Interviewer: This site on the C2 tensin-type domain of mouse Tensin-2 sets a bulky tryptophan among charged side chains. How does a nanobody cover a greasy ring when the neighboring groups prefer water?

The target is: SSPLFLHYVFVPVLPAFEPNTGFQPFLKIYQSMQLVYTSGVYRIAGPGPQQLCISLEPALLLKGDVMVTCYHKGGQGTDRTLVFRVQFHTCTIHGSRLTFPKDQLDEAWADERFPFQASVEFVFSSS

The starting nanobody is: QVQLVESGGGLVQAGGSLRLSCAASGFTVSSSTMAWYRQAPGKQRELVAAIFRSGSTRYADFVKGRFTISRGNAKNTVYLQMNSLSVEDTAVYYCATHLGGGWTPGGIYWGQGTQVTVSS

A model of the two together, with the target as the first chain:
Amino acid sequence: SSPLFLHYVFVPVLPAFEPNTGFQPFLKIYQSMQLVYTSGVYRIAGPGPQQLCISLEPALLLKGDVMVTCYHKGGQGTDRTLVFRVQFHTCTIHGSRLTFPKDQLDEAWADERFPFQASVEFVFSSS
Amino acid sequence: QVQLVESGGGLVQAGGSLRLSCAASGFTVSSSTMAWYRQAPGKQRELVAAIFRSGSTRYADFVKGRFTISRGNAKNTVYLQMNSLSVEDTAVYYCATHLGGGWTPGGIYWGQGTQVTVSS
């Protein structure tokens, strides 16, 4: 299997988390159970159509087992809520895009705050 | 082999209670998000309750505090305690999980379902 460069993560329809304080997502990406990327904490305020696009600069080189977790950073302290989780192996990817609909998003699949059309998309290039 | 086997359904009078069980094999229930769904004839399958890896729970609005989802880790089993049942609760109830830890695309795994019939 060849390594892949991850260029961005796209969440076109955000969950309806906190109507008053908003949604504060951040990503952690693991390769073979080792943390290889942590995003900054985003702040998505208020109701309305919102989307999240995370550009990885430089692109993240990945090979093998990958786990991507998205958390919502709560109010105080180190508390966080798992929003979704996906796992995949890079050898199963056969193009530049990998899309997970809601029913393939661990945690989110059973969360009514996510609309049924929700998805997460990953964009890769070959190494 | 992932299996989910529901039991505990049956005929019950309105106002009564039932406890559904979902025995899981091929994975550990405490390491997964587990949910109960239901489907009445002619209707879409709908979420009833979920228990997340953290232990937190979520219920559909129609539950109105009548149902409780829980895990029995020693028996690798998920439960749905259903109280104050009404005719509107008549449906096939399904246990479900999502297994996002494999090397193939993940998805929802469903049990065979157990019929709950509430008579007035």
């Amino acid at each position: 299997s060849s390594p892949l460069f991850l260029h961005y993560v796209f969440v076109p329809v955000l969950p309806a988390f906190e109507p008053n304080t908003g949604f504060q997502p951040f990503l952690k990406i693991y390769q073979s159970m080792q943390l290889v990327y942590t995003s900054g904490v985003y702040r998505i305020a208020g109701p309305g159509p919102q989307q999240l696009c995370i550009s990885l600069e430089p692109a993240l080189l990945l090979k093998g087992d990958v786990m991507v977790t998205c958390y919502h950073k709560g109010g105080q302290g180190t508390d966080r809520t798992l929003v979704f989780r996906v796992q995949f192996h890079t050898c199963t990817i056969h193009g530049s895009r990998l899309t997970f609909p809601k029913d393939q998003l661990d945690e989110a699949w059973a969360d009514e705050r996510f609309p049924f059309q929700a998805s997460v998309e990953f964009v890769f290039s070959s190494s | 082999q992932v299996q989910l086997v529901e039991s505990g359904g049956g005929l019950v009078q309105a106002g009564g209670s039932l406890r559904l069980s979902c025995a899981a094999s091929g994975f550990t229930v405490s390491s997964s998000t587990m949910a109960w769904y239901r489907q009445a004839p002619g209707k879409q399958r709908e979420l009833v309750a979920a228990i997340f890896r953290s232990g937190s729970t979520r219920y559909a609005d129609f539950v109105k505090g009548r149902f409780t989802i829980s895990r029995g880790n020693a028996k690798n089993t998920v439960y749905l305690q259903m109280n104050s049942l009404s005719v509107e609760d008549t449906a096939v109830y399904y246990c479900a999980t999502h297994l996002g830890g494999g090397w193939t695309p993940g998805g929802i795994y469903w049990g065979q379902g157990t019929q709950v019939t509430v008579s007035s």

Designer: We can compare each mutant with the template, the best design so far. Every structure and every gain, loss or neutral effect here is a computational estimate, not a measurement. Numbering is sequential along each chain and follows no antibody scheme.

Interviewer: What does R53E+T97Y do?

Designer: Binder Arg53, in CDR2, forms salt bridges with target Asp106 and Glu107, while CDR3's Thr97 grazes target Trp109. Predicted binding is greatly reduced, and no reliable pose emerges. An acid facing acids probably causes repulsion, though the tyrosine may contribute.

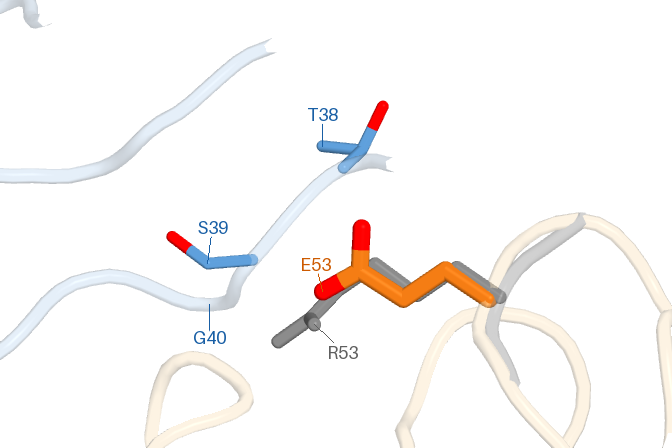
R53E near target Thr38, Ser39 and Gly40, with the old binder laid onto the new pose, the old side chain gray, the new one orange and target residues blue. Here and below, any dashes link polar atoms that lie close in one sampled model; the discussion ignores those that don't recur across predictions.

Interviewer: What about H98N+G100A+W103F, all in CDR3?

Designer: Binder His98 hydrogen-bonds to the backbone of target Gln104 and lies against Leu105, Asp106 and Trp109. Binder Gly100 skims target Gln87 and Asp106, and binder Trp103 rests on target Asp65. The mutant comes out ahead in the prediction and becomes the template. Its Asn98 bonds to the backbone of target Asp103 and still touches Trp109, its Ala100 meets target Gln104, and its Phe103 has no stable partner. Binder Arg58 also gains a salt bridge to target Glu112. The loop may fit better, but no single substitution can take the credit.

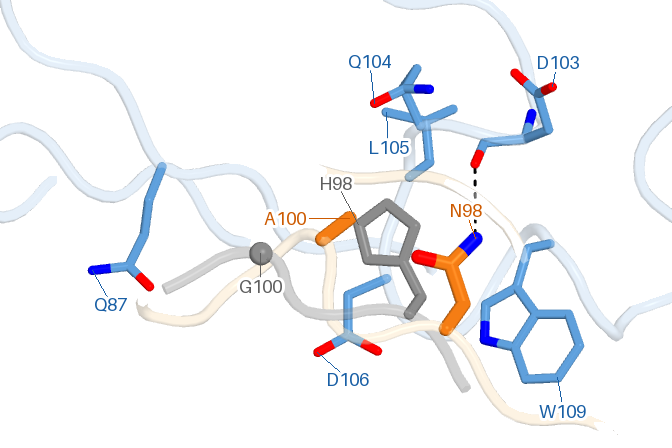
H98N and G100A with target Gln87, Asp103, Gln104, Asp106 and Trp109.

Interviewer: How does S32N+T104S fare?

Designer: Neither Ser32 in CDR1 nor Thr104 in CDR3 consistently touches the target. Predicted binding is essentially unchanged, so the template stays. The replacements also lack steady contacts, which may explain the indifference.

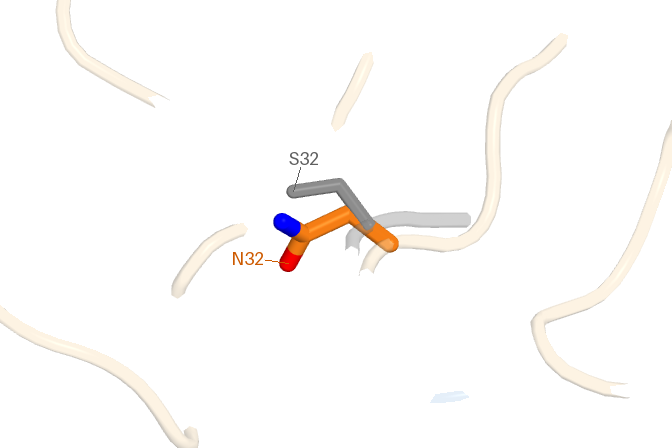
S32N, with no target residue close enough to draw.

Interviewer: And G101I?

Designer: Gly101 in CDR3 brushes target Gln87 and Asp106. The predicted effect is about neutral, and the substitution is not kept. Isoleucine only grazes Gln87. Binder Pro105 gains packing against target Phe100 and Gln104, but binder Arg53 loses its salt bridge to target Glu107, so gains and losses may cancel.

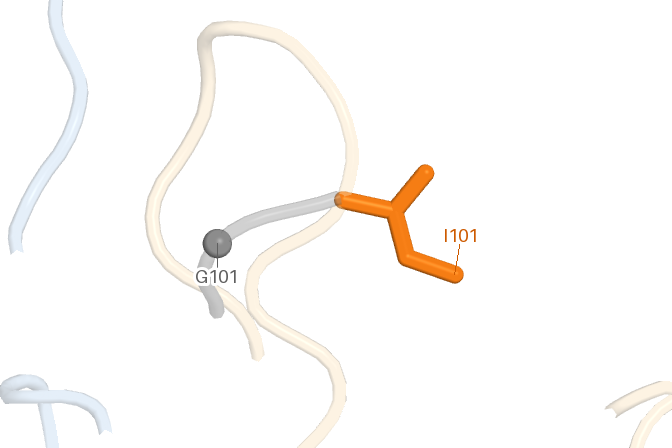
G101I, with the old binder overlaid on the new pose and no target residue near enough to draw.

Interviewer: What happens with N98R?

Designer: Binder Asn98 holds the backbone of target Asp103 and touches Trp109. Predicted binding is probably weaker, so asparagine stays. Arginine keeps those contacts and adds a hydrogen bond to target Gln104's backbone and a salt bridge to Asp106. However, binder Arg58 loses its bridge to target Asp111, and binder Arg53 and Ala100 lose packing. The local gains may come at the neighbors' expense.

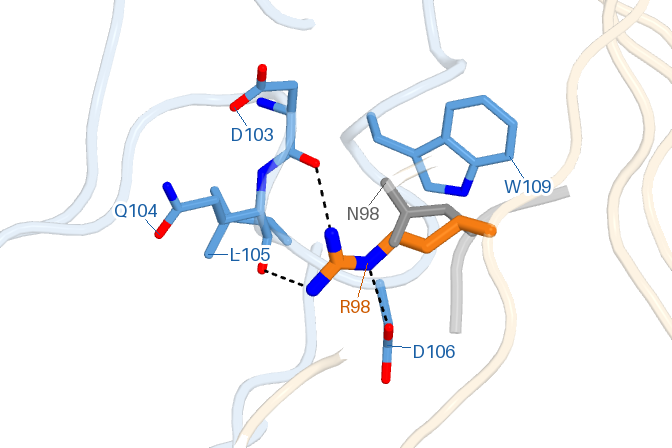
N98R with target Asp103, Gln104, Leu105, Asp106 and Trp109.

Interviewer: What does A35F+G101E change?

Designer: Ala35 in CDR1 sits against target Trp109, and binder Gly101 lies at the edge of target Gln87 and Asp106. The pair is computed to be strongly unfavorable and is dropped. There is no dependable pose to inspect, but phenylalanine could crowd the tryptophan, or glutamate could repel Asp106.

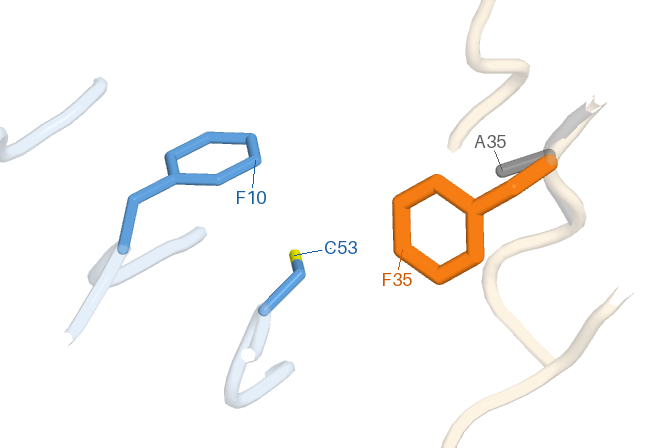
A35F near target Phe10 and Cys53, with the old binder overlaid on the new pose.

Interviewer: And F52N+N98A+G107E?

Designer: Phe52 in CDR2 covers target Glu107, Ala110 and Asp111. Binder Asn98 contacts target Asp103 and Trp109, and CDR3's Gly107 skims target Asp103 and Gln104. The mutant comes out far behind in the prediction, with its placement uncertain, and the template stands. Lost aromatic packing, a lost hydrogen bond and an added acid near target Asp103 are all plausible causes.

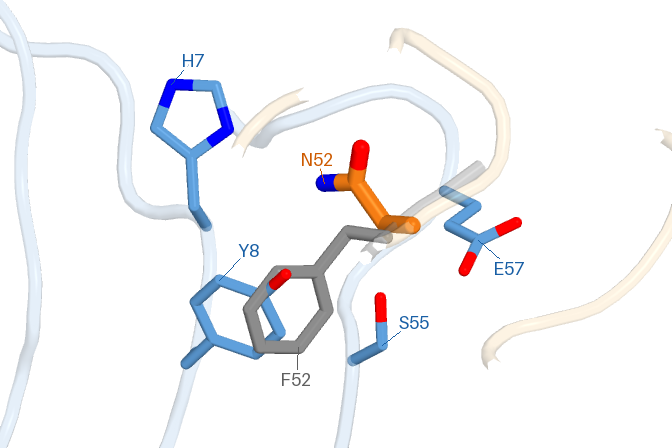
F52N near target His7, Tyr8, Ser55 and Glu57, with the old binder superposed on the new pose.

Interviewer: How about S31T+T104S?

Designer: Neither CDR1's Ser31 nor binder Thr104 has a lasting target contact. Predicted binding is improved, and both substitutions enter the template. The new residues have no lasting contacts either, so the interface does not explain the gain.

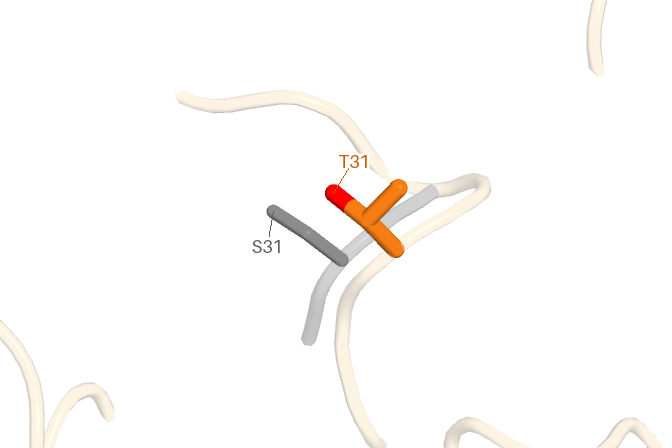
S31T, with no target residue within drawing range.

Interviewer: What does G107Q do?

Designer: Binder Gly107 only just reaches target Asp103. The predicted effect is slightly positive, and glutamine is carried forward. Its own contact remains marginal, but binder Phe103 now rests on target His89, and binder Pro105 on target Gln104. Replacing a flexible glycine may favor a loop shape that brings those neighbors in.

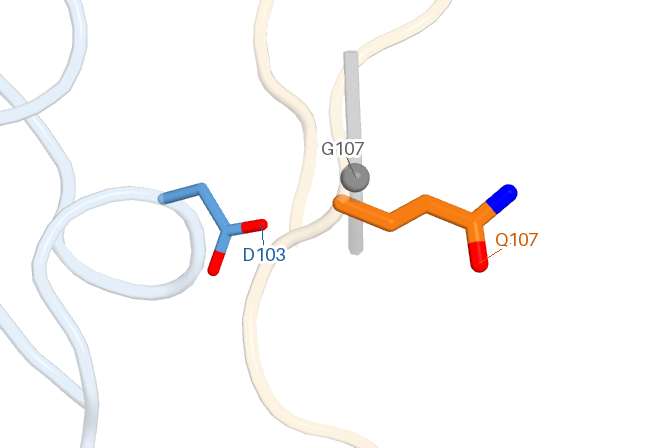
G107Q with target Asp103.

Interviewer: And T33S?

Designer: Thr33 in CDR1 hydrogen-bonds to target Glu107 and leans against Trp109. Predicted binding is weaker, so threonine stays. Serine bonds to target Asp106 and Trp109 instead, while the binder's framework Tyr37 loses its hydrogen bond to the Trp109 backbone. Threonine's methyl group probably helps seat the ring, and new hydrogen bonds apparently do not compensate.

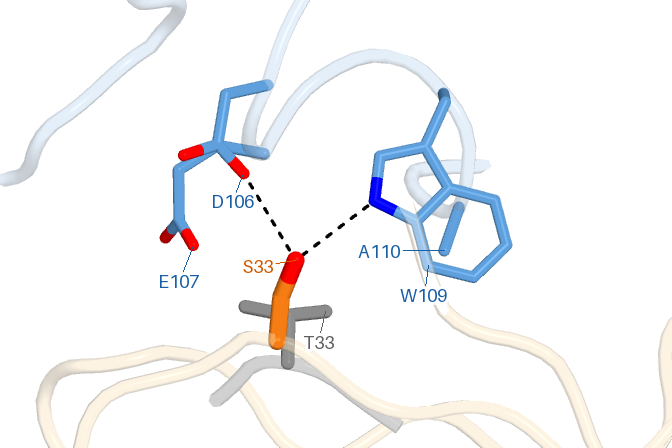
T33S with target Asp106, Glu107, Trp109 and Ala110.

Interviewer: What happens with R58Y+F103I?

Designer: Arg58 in CDR2 forms salt bridges with target Asp111 and Glu112, while binder Phe103 lies against target His89 and Thr92. The predicted effect is strongly negative, no trustworthy pose emerges, and neither substitution is kept. Losing the positive charge, the flat ring in CDR3, or both could be responsible.

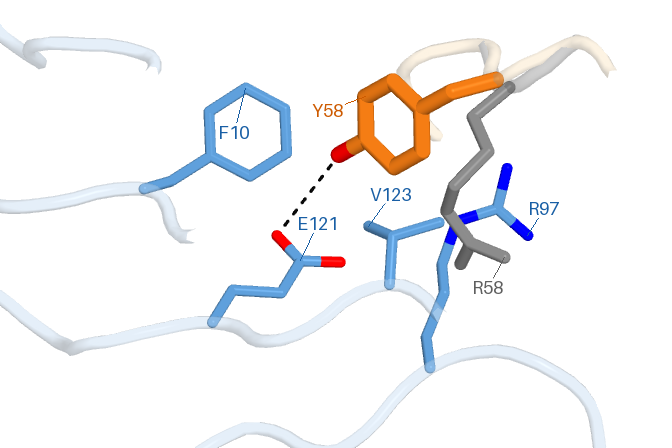
R58Y near target Phe10, Arg97, Glu121 and Val123, with the old binder superposed on the new pose.

Interviewer: What about R58H alone?

Designer: Besides pairing with those acids, binder Arg58 packs against target Arg113 despite their like charges. Predicted binding is much weaker, so arginine remains. Histidine touches and hydrogen-bonds to target Glu112 but makes no salt bridge, and binder Arg53 loses its bridge to target Glu107. Histidine is shorter and mostly neutral, and tyrosine is also uncharged, suggesting that this position needs a positive charge with reach.

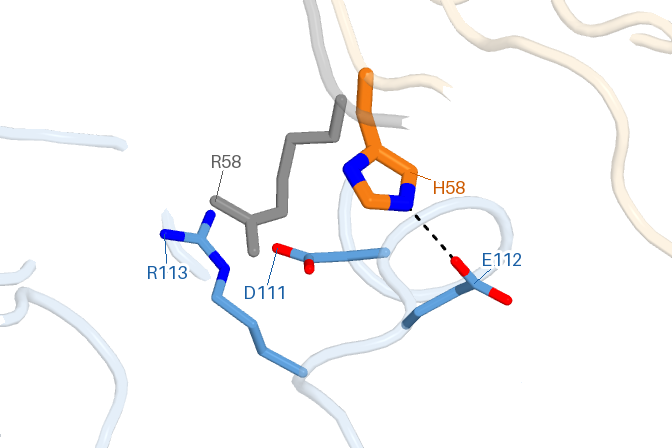
R58H with target Asp111, Glu112 and Arg113.

Interviewer: How does F52L+A100F+F103W fare?

Designer: Binder Phe52 covers target Glu107, Ala110 and Asp111, binder Ala100 grazes target Gln87, and binder Phe103 meets target His89 and Thr92. The combination is computed to be highly unfavorable and is discarded. With the pose uncertain, I can only suggest that leucine covers its patch poorly or that the larger rings crowd CDR3.

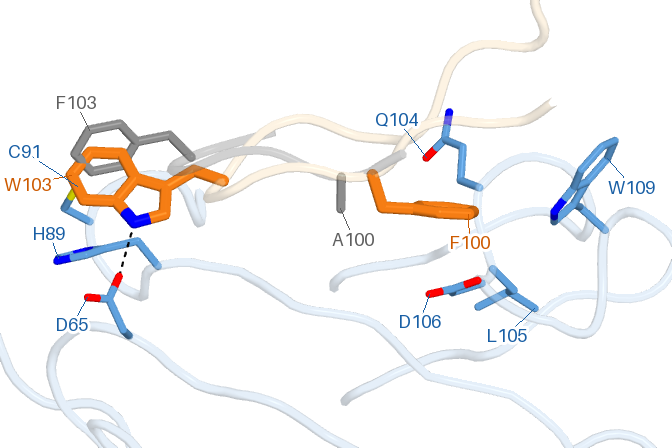
F103W and A100F with target Asp65, His89, Cys91, Gln104, Asp106 and Trp109.

Interviewer: And S32N by itself?

Designer: Binder Ser32 still has no regular partner on the target. This mutant comes out slightly ahead in the prediction and becomes the template. Asparagine finds no partner either, so contacts offer no explanation. Its earlier neutral result comes from a different template, paired with T104S.

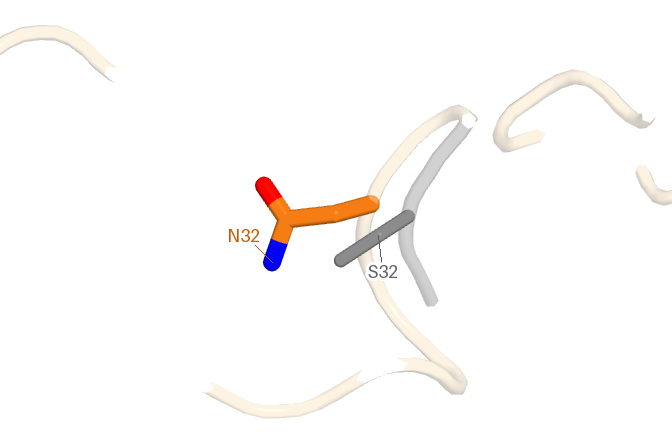
S32N, with no target residue near enough to show.

Interviewer: What does Q107K do?

Designer: Binder Gln107 lightly touches target Asp103. Predicted binding is about unchanged, and glutamine stays. Lysine makes no steady contact despite the nearby acid. Binder Gly106 gains a backbone hydrogen bond with target Gln104, while binder Phe103 loses packing against target Cys91 and Thr92, perhaps an even trade.

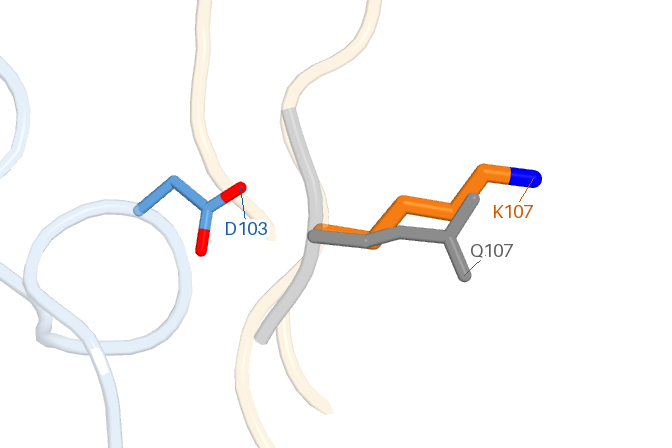
Q107K with target Asp103.

Interviewer: Which design is best overall?

Designer: The one carrying S31T+S32N+H98N+G100A+W103F+T104S+G107Q. Its predicted binding is far stronger than the starting nanobody's, and its interface is modelled with confidence.

Its sequence is: QVQLVESGGGLVQAGGSLRLSCAASGFTVSTNTMAWYRQAPGKQRELVAAIFRSGSTRYADFVKGRFTISRGNAKNTVYLQMNSLSVEDTAVYYCATNLAGGFSPGQIYWGQGTQVTVSS

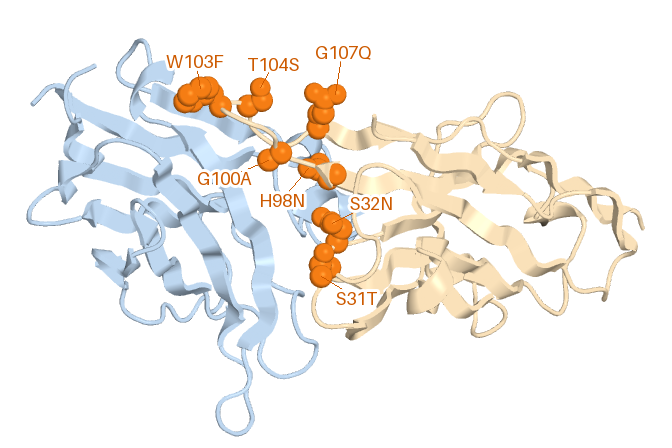
The final complex, with the target pale blue, the binder pale orange and side chains that differ from the start as orange spheres.

Interviewer: So what does this target want from a binder?

Designer: The predictions favor a close fit around target Trp109, supplied by binder Thr33, Ala35, Tyr37, Ala96, Asn98 and Ile108. Threonine is preferred to serine at 33, asparagine is probably preferable to arginine at 98, and position 35 likely needs to stay small.

They also favor long, positive side chains facing the acids: binder Arg53 for target Asp106 and Glu107, and binder Arg58 for target Glu112. The evidence is clearest at 58, where a substitution is seen alone. Binder Phe52 adds aromatic packing beside target Ala110. In CDR3, Phe103 covers target His89, Cys91 and Thr92, and binder Pro105 rests on target Phe100 and Gln104. Modest polar substitutions outside the main contacts can improve predicted binding too.

The predictions argue against removing either arginine's charge. More tentatively, because these substitutions come in combinations, they disfavor adding acids near the target's acidic stretch, replacing the ring at binder position 52, and putting bulky rings at binder positions 35 or 100.